# Designing a nanobody against a condensin subunit

The target is the condensin complex subunit 1 C-terminal domain-containing protein of Streblomastix strix, possibly just one domain of it.

Target sequence: MKECNGLDSIMTLFNANINKESKDLAAISLSHLYRGQEIKDKSHKEIIAYLKTLINDPNEQIKESAKNGLQDLAGNSINKAEIEADGFAIPK

Starting nanobody, numbered sequentially along the chain: EVQLVESGGGLVQAGGSLRLFCAASGFTFSTYDMAWLRQAPGKRREWVALINRDDLALYADSVKDRFTISRDNAKNTVSLQMNSLKPEDTAIYFCARFWNVDFDLWGQGTQVTVSS

Co-folded model of the target and the binder:
């Protein structure tokens, strides 16, 4: 069944930028939900850029989950190219 | 064979609590992201909560701080604890599996009715 307000809702939470906690969790969730599929959304670059900021987050769960999310996304060549832009090294 | 089965729905007064359960079978549960969605009469189905395979949870704004999603990979279950229920929470609640950028497996749903 085509998505009914699920993935779009999480994308909306990310873009709403209500607070750091919601944005962190939305970005991480999106990276895991895509699981190496191309992020086909206009927010593609913003999501990846935001995830990159989380790999140094002082919260250990956020940091490790963001690293896992970036690794999952990098299974797709388009996502990987965006992640590695400007010489960023994918963690692990 | 591959299925999700919800339970725990019912009638509750506003301010009350319910706990929903979703039993998964026929697939490798621990490798999937799981969610609860709901559909009120005359409304579109809406996402309520997500729990990813790393046990990280995310909630829709309308239920944040009132609902808690959890998973038990040993028992192949997803739960939704619903506290401080409001009449607006009245809906059929569905457990769903997320795969390939979509919810590809659904339960039949469990009715939750919150009376004022």
């Amino acid at each position: 069944m085509k998505e009914c307000n699920g993935l779009d809702s999480i994308m909306t939470l990310f873009n709403a930028n209500i607070n750091k906690e919601s944005k962190d969790l939305a970005a991480i969730s999106l990276s895991h939900l895509y699981r190496g599929q191309e992020i086909k959304d206009k927010s593609h670059k913003e999501i990846i850029a935001y995830l990159k900021t989380l790999i140094n987050d002082p919260n250990e769960q956020i940091k490790e989950s963001a690293k896992n999310g970036l690794q999952d996304l990098a299974g797709n060549s388009i996502n990987k190219a965006e992640i590695e832009a400007d010489g960023f090294a994918i963690p692990k | 064979e591959v299925q999700l089965v919800e339970s725990g729905g019912g009638l509750v007064q506003a301010g009350g609590s319910l706990r929903l359960f979703c039993a998964a079978s026929g697939f490798t549960f621990s490798t999937y992201d799981m969610a609860w969605l709901r559909q009120a009469p005359g409304k579109r189905r809406e996402w309520v909560a997500l729990i990813n395979r790393d046990d990280l949870a995310l909630y829709a704004d309308s239920v944040k701080d009132r609902f808690t999603i959890s998973r038990d990979n040993a028992k192949n279950t997803v739960s939704l604890q619903m506290n401080s229920l409001k009449p607006e929470d009245t809906a059929i609640y569905f457990c769903a599996r997320f795969w390939n950028v979509d919810f590809d497996l659904w339960g039949q749903g469990t009715q939750v009715t919150v009376s004022s």

All structures and outcomes here come from computation, with no experimental measurement.

## Round 1: L50V

The binder's Leu50, in CDR2, rests against the target's Leu33. Does L50V strengthen or weaken the predicted complex? It weakens it greatly, leaving no reliable binding pose. Valine is shorter and branches nearer the backbone, so it may fill this space poorly. The starting design remains the template for further replacements.

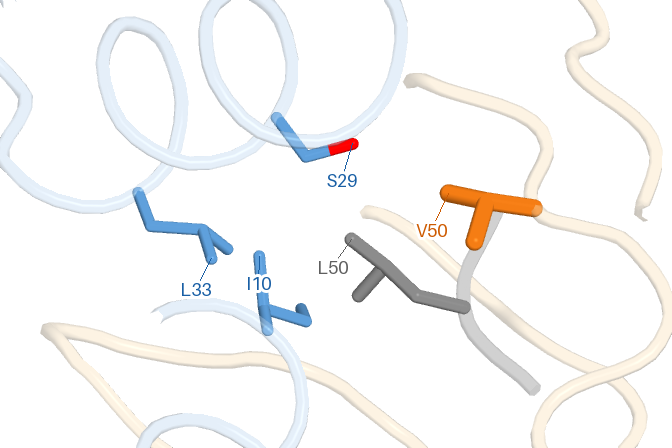
L50V beside target Ile10, Ser29 and Leu33, with the old side chain gray, the new one orange and target residues blue. Throughout, dashed lines are the polar contacts of just the one model drawn; the description keeps to bonds found in a majority of the models.

## Round 2: V101L

Val101 in the binder's CDR3 touches the target's Tyr34. Would one anticipate a drop in predicted binding from V101L? No, better binding is predicted. Leucine keeps Tyr34 and also reaches target Leu7 and Gln37, probably burying more nonpolar surface with its extra carbon. This variant becomes the template.

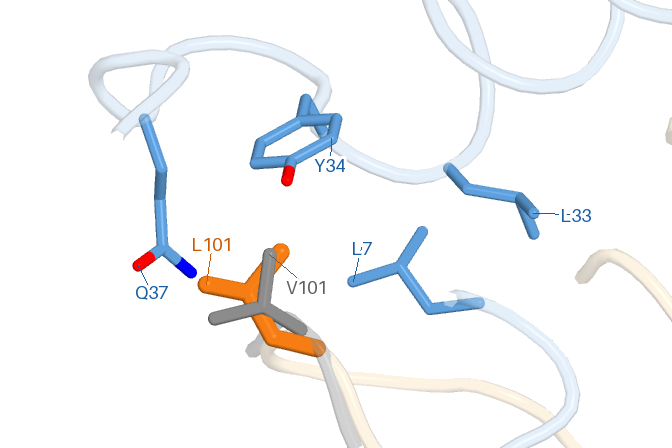
V101L with target Leu7, Leu33, Tyr34 and Gln37.

## Round 3: Y32W, N52T, D54A, L58K

Binder Tyr32, in CDR1, grazes target Arg35. In CDR2, Asn52 hydrogen-bonds to target His32, Asp54 touches His32 and bonds to Asn68, and Leu58 lies against Ile10, Leu13, Leu25 and Ala26. How does predicted binding shift, if at all, with Y32W, N52T, D54A and L58K? Sharply downward, with no dependable pose. Putting lysine's charge in a nonpolar patch and removing aspartate's hydrogen bond are both plausible costs, but the four replacements cannot be separated.

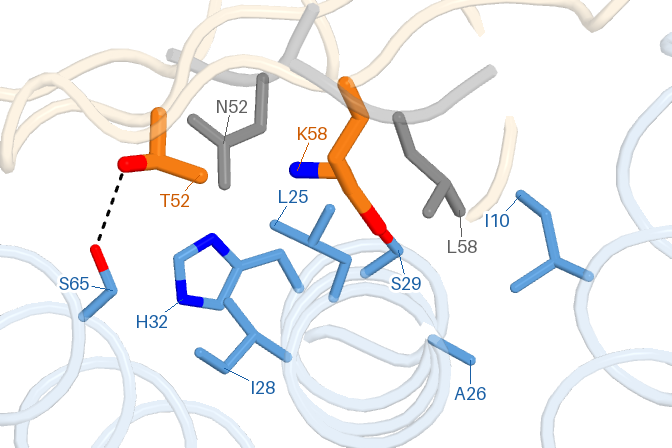
L58K and N52T with target Ile10, Leu25, Ala26, Ser29 and His32.

## Round 4: L50F, D54S, L56F, L58F

Binder Leu50, Asp54 and Leu58 have the partners just described, while Leu56 meets target Leu25, Ile28 and Gln61. Is the variant with L50F, D54S, L56F and L58F expected to bind less well than the template? Yes, far less well, and its placement is uncertain. Three aromatic rings may crowd spaces that suit leucine, and serine may fall short of Asn68.

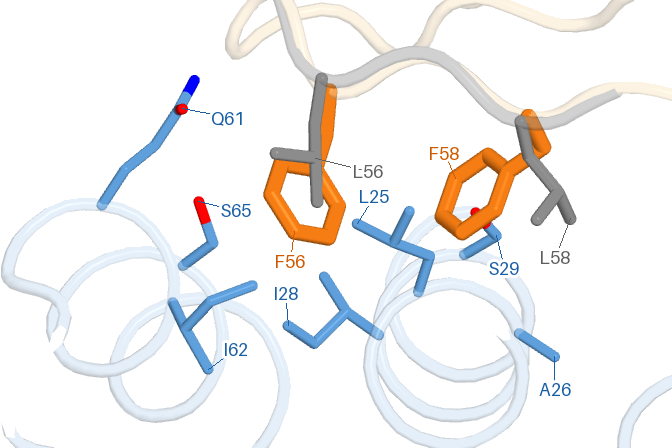
L58F and L56F, laid onto the earlier pose, with target Leu25, Ile28, Ser29 and Gln61.

## Round 5: L56R, L101P

Binder Leu56 covers target Leu25, Ile28 and Gln61, and Leu101 covers Leu7, Tyr34 and Gln37. Do L56R and L101P strengthen or weaken the modelled complex? They weaken it severely, and no convincing pose emerges. Arginine brings charge to a largely greasy surface, while proline shortens the side chain and constrains the loop. Either could be responsible.

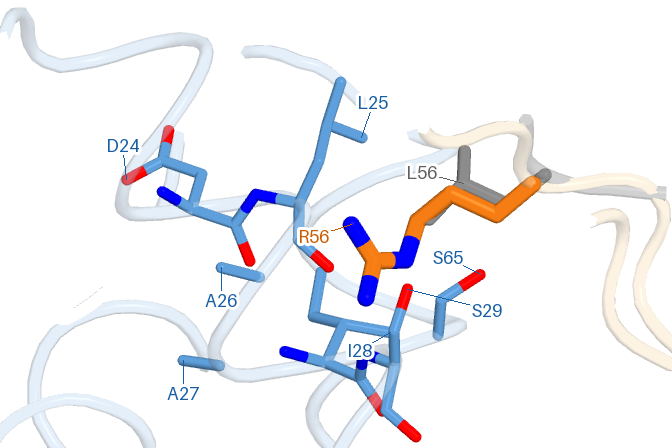
L56R, laid onto the earlier pose, with target Leu25, Ile28, Ser29 and Ser65.

## Round 6: D54A, F103K

Binder Asp54 engages target His32 and Asn68, and Phe103 in CDR3 sits against target Gly6. Would one anticipate a fall in computed binding with D54A and F103K? Yes, much weaker binding is predicted, without a trustworthy pose. Alanine cannot make aspartate's side-chain hydrogen bond, and lysine swaps a flat ring for a flexible, charged chain. Both changes may contribute.

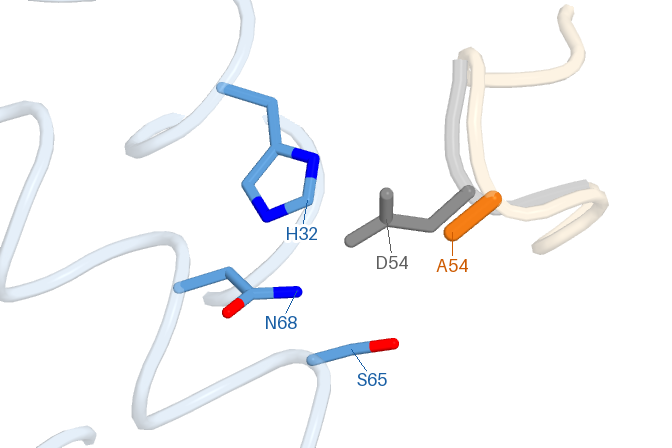
D54A, laid onto the earlier pose, with target His32, Ser65 and Asn68.

## Round 7: N52F, R53Y

Binder Asn52 hydrogen-bonds to target His32. Its neighbor Arg53 bonds to the His32 backbone and forms a salt bridge with Asp72, but also presses against the target's like-charged Arg35. Which way, if any, does predicted binding shift with N52F and R53Y? Upward, and this variant becomes the template.

Phe52 spreads across target Ser29, His32 and Leu33. Tyr53 lies against His32, Arg35 and Asp72, and hydrogen-bonds to Asp72. Elsewhere, binder Asp33 gains a salt bridge with Arg35, Asp54 a hydrogen bond to His32, and framework Trp47 one to Ser9. Binder Asp33 and Leu50 lose touch with target Leu33, and Trp47 with Ile10. Broader packing and less repulsion likely explain the gain, which belongs to the pair.

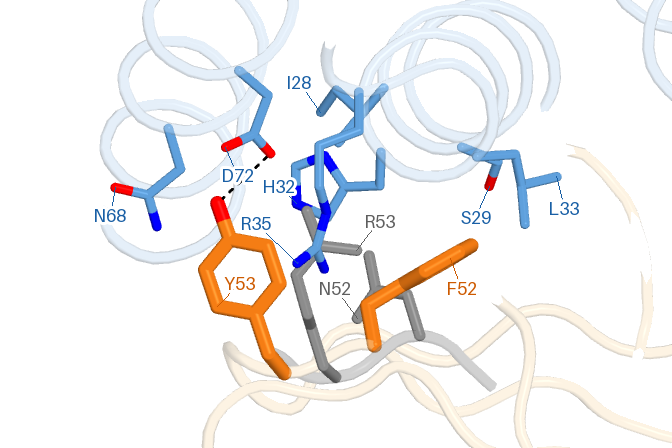
R53Y and N52F with target Ser29, His32, Leu33, Arg35 and Asp72.

## Round 8: D102L

In this template, binder Asp102 in CDR3 hydrogen-bonds to the backbone of target Met1. Is D102L predicted to bind less well? Yes, by a wide margin. Leucine only brushes target Glu3. Binder Leu58 picks up Leu25, but Trp47 loses its bond to Ser9 and Leu56 leaves Gln61. A nonpolar side chain cannot replace the hydrogen bond, which may help position this loop.

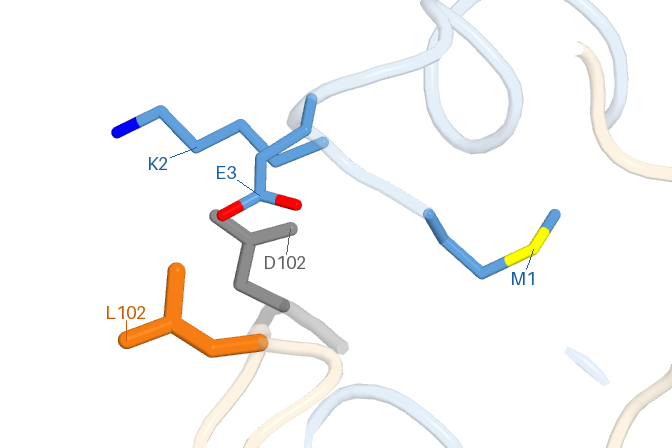
D102L with target Met1, Lys2 and Glu3.

## Round 9: D33W, D54R, L58F, L101V

Binder Asp33 pairs with target Arg35, and Asp54 hydrogen-bonds to His32, Ser65 and Asn68. Leu58 touches Ile10, and Leu101 meets Leu7, Tyr34 and Gln37. Do D33W, D54R, L58F and L101V strengthen or weaken the computed complex? They weaken it drastically, leaving the pose unresolved. The set removes a salt bridge, reverses a charge among hydrogen-bond partners and undoes round 2, so several causes are plausible.

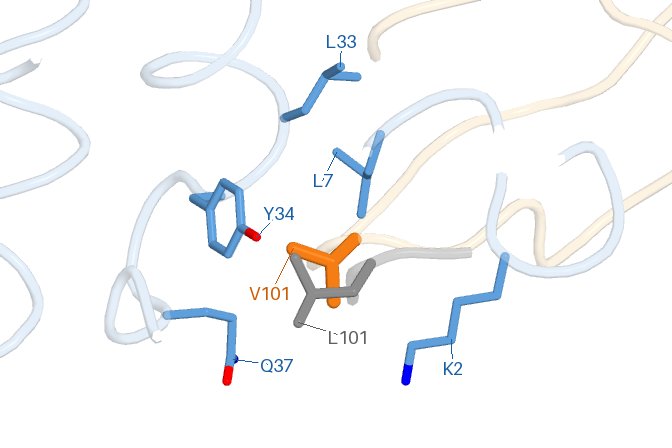
L101V, laid onto the earlier pose, with target Leu7, Leu33, Tyr34 and Gln37.

## Round 10: L58I

Binder Leu58 rests on target Ile10. Would one anticipate a decline in modelled binding from L58I, a swap between isomers? Yes, far weaker binding is predicted. Isoleucine contacts target Leu25 instead, and binder Trp47 loses its hydrogen bond to Ser9. The different branching may nudge the binder out of position, though these contacts hardly explain so large a drop.

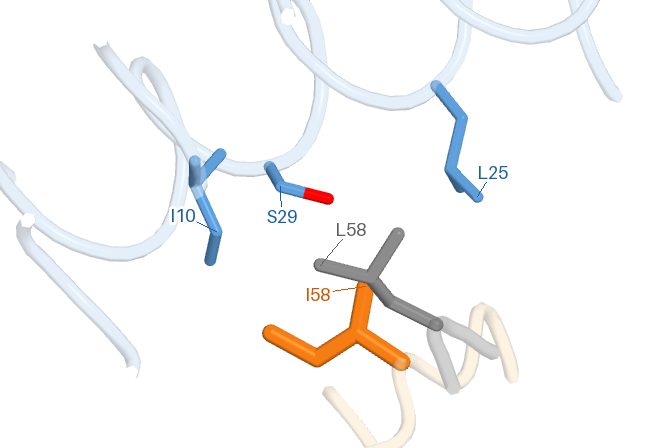
L58I with target Ile10, Leu25 and Ser29.

## Round 11: D55G, N100S

Binder Asp55 in CDR2 skims target Gln61, and Asn100 in CDR3 hydrogen-bonds to Gln37. How does modelled binding shift, if at all, with D55G and N100S? It shifts downward.

Gly55 has no lasting contact. Ser100 bonds to target Gln37 and the Tyr34 backbone, and binder Leu101 gains packing and a backbone hydrogen bond with Leu33. However, the Trp47 bond to Ser9, the Asp102 bond to Met1 and the Leu56 contact with Gln61 all disappear. Glycine may loosen CDR2, but its effect is not isolated.

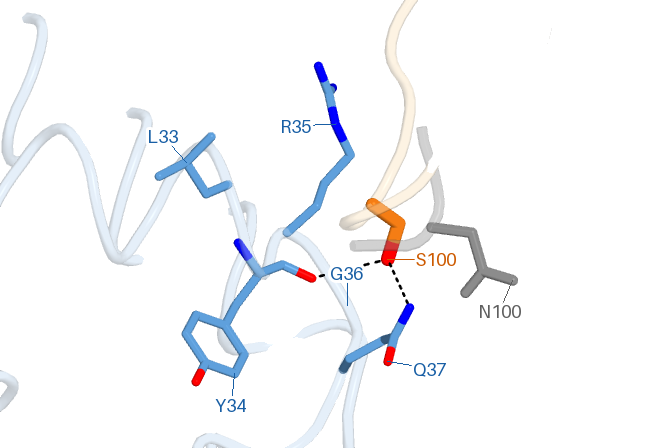
N100S with target Leu33, Tyr34, Arg35 and Gln37.

## Round 12: L58N, F103V

Binder Leu58 touches target Ile10, and Phe103 now lies against Met1. Is the variant with L58N and F103V expected to bind less well than the template? Yes, less well. Asn58 meets target Leu25 and hydrogen-bonds to Ser29, while Val103 scarcely reaches Met1. Binder Asn100 adds packing with Gln37 and Leu101 with Leu33, but Trp47 again loses its bond to Ser9. The gains perhaps fail to repay the lost nonpolar contacts.

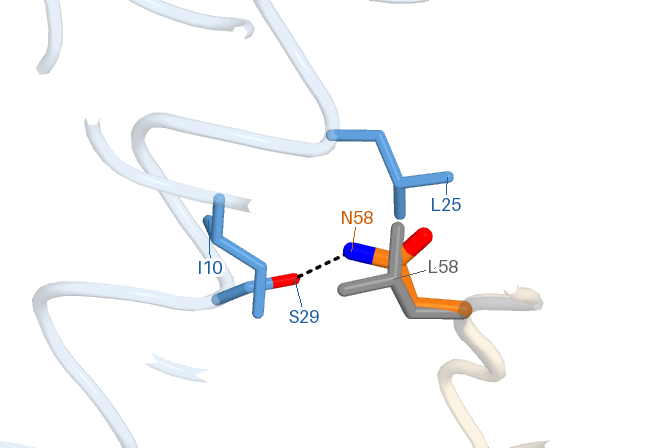
L58N with target Ile10, Leu25 and Ser29.

## Round 13: A57T, W99R, N100S, F103V

Binder Ala57 in CDR2 grazes target Leu25. In CDR3, Trp99 lies against Arg35, Asn100 bonds to Gln37, and Phe103 touches Met1. Do A57T, W99R, N100S and F103V strengthen or weaken the predicted complex? They strengthen it, giving a new template.

Thr57 still only grazes Leu25, and Val103 brushes Met1 and Glu3. Arg99 lies along target Arg35 despite their like charges, bonding to it through its own backbone. Ser100 bonds to Gln37 and the Leu33 backbone. Binder Asp54 gains a backbone hydrogen bond to Gln61, Leu101 gains one to Met1, and Leu58 reaches Leu25. Meanwhile Thr31 loses its bond to Arg35, Asp102 its bond to Met1, and Leu56 its contact with Gln61.

CDR3 may be settling into a better fit. N100S and F103V each appeared in a less successful variant, so neither can be judged apart from its companions.

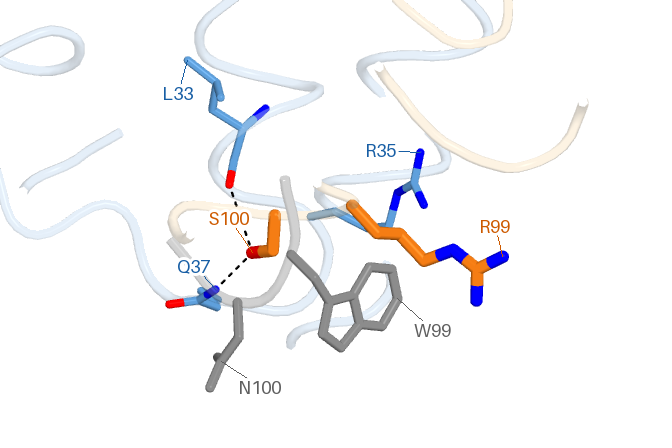
N100S and W99R with target Leu33, Arg35 and Gln37.

## Round 14: F52N

Binder Phe52 covers target Ser29, His32 and Leu33. Would one anticipate a loss of predicted binding from F52N, which restores the original residue? Yes, much weaker binding is expected, with no credible pose. Asparagine served in the starting design, so the interface seems to have come to depend on the ring as its surroundings changed.

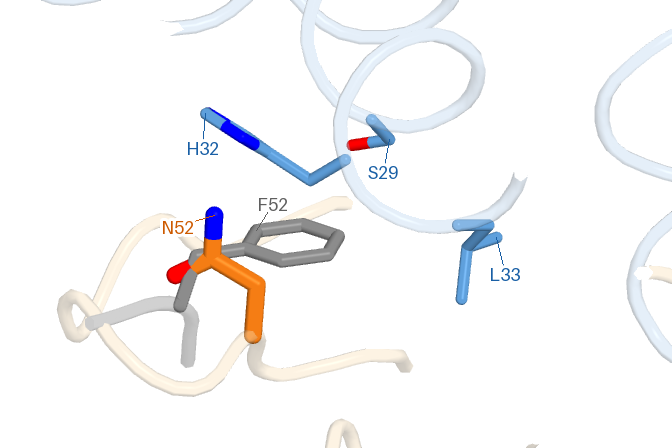
F52N with target Ser29, His32 and Leu33.

## Round 15: F98L

Binder Phe98 in CDR3 contacts target Leu33. How does predicted binding shift, if at all, with F98L? It hardly shifts, and the template is kept. Leu98 touches target Met1 instead, while binder Arg99 parts from Arg35. Losing that packing and hydrogen bond may be offset by the new contact and by separating two positive charges.

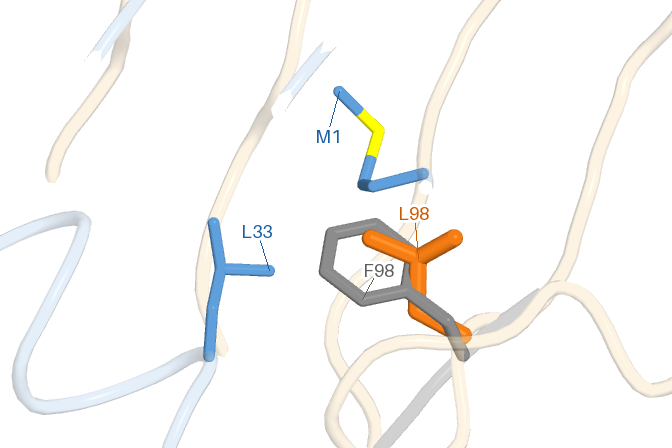
F98L with target Met1 and Leu33.

## Round 16: F52N, Y53H, D54S, D55L

Binder Phe52 and Tyr53 together cover target Ser29, His32, Leu33, Arg35 and Asp72. Asp54 bonds to His32, Gln61, Ser65 and Asn68, while Asp55 skims Gln61. Is the variant with F52N, Y53H, D54S and D55L predicted to bind less well? Yes, far less well, with no settled pose. F52N alone already does this, so the effects of the other three remain unknown.

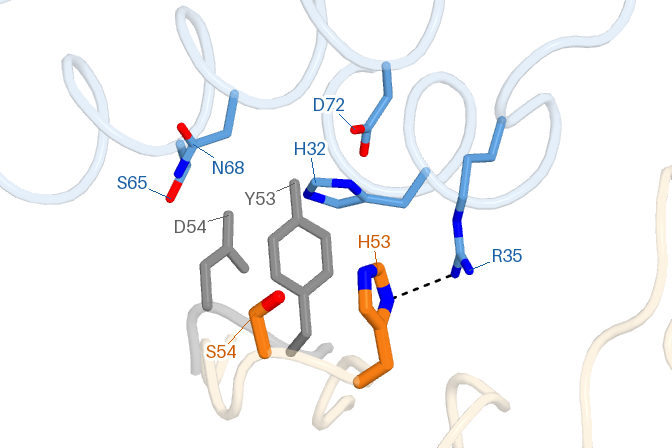
Y53H and D54S with target His32, Arg35, Ser65, Asn68 and Asp72.

## What this target wants from a binder

The best design is the round 13 template, carrying N52F, R53Y, A57T, W99R, N100S, V101L and F103V. It has a confidently modelled interface and is predicted to bind far better than the starting nanobody.

Final sequence: EVQLVESGGGLVQAGGSLRLFCAASGFTFSTYDMAWLRQAPGKRREWVALIFYDDLTLYADSVKDRFTISRDNAKNTVSLQMNSLKPEDTAIYFCARFRSLDVDLWGQGTQVTVSS

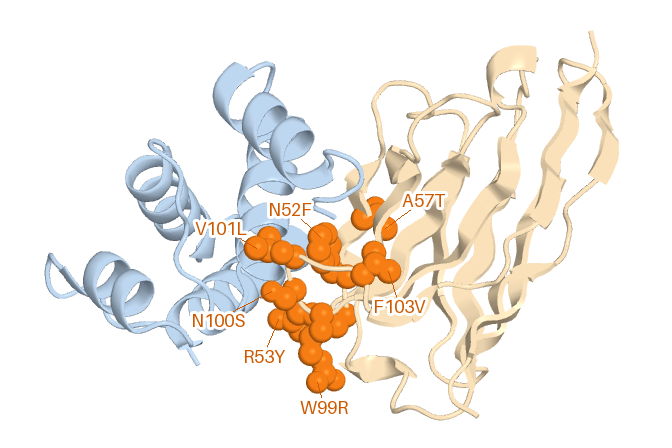
The final complex, with the target pale blue, the binder pale orange and side chains that differ from the start as orange spheres.

In CDR2, the predictions favor aromatic residues around target His32: Phe52 reaching Leu33, and Tyr53 bonding to Asp72. Beside them, Asp54 supplies hydrogen bonds to target His32, Ser65 and Asn68. Every variant lacking it fares far worse, although it is never replaced alone. Leucines suit binder positions 50, 56 and 58, which face target Met1, Leu25 with Ile28, and Ile10 with Leu25, respectively.

In CDR3, the predictions favor leucine over valine at 101, reaching target Leu7 and Tyr34. Polar Ser100 bonds to Gln37, and position 98 accepts phenylalanine or leucine. Outside these loops, binder Asp33 pairs with target Arg35, and Trp47 bonds to Ser9, a link missing from several less successful variants.

The predictions argue against leucine at 102, asparagine at 52 in the final setting and, less directly, charges or bulky rings in place of the CDR2 leucines. Even conservative replacements call for care, since valine at 50 and isoleucine at 58 each carry a large predicted cost.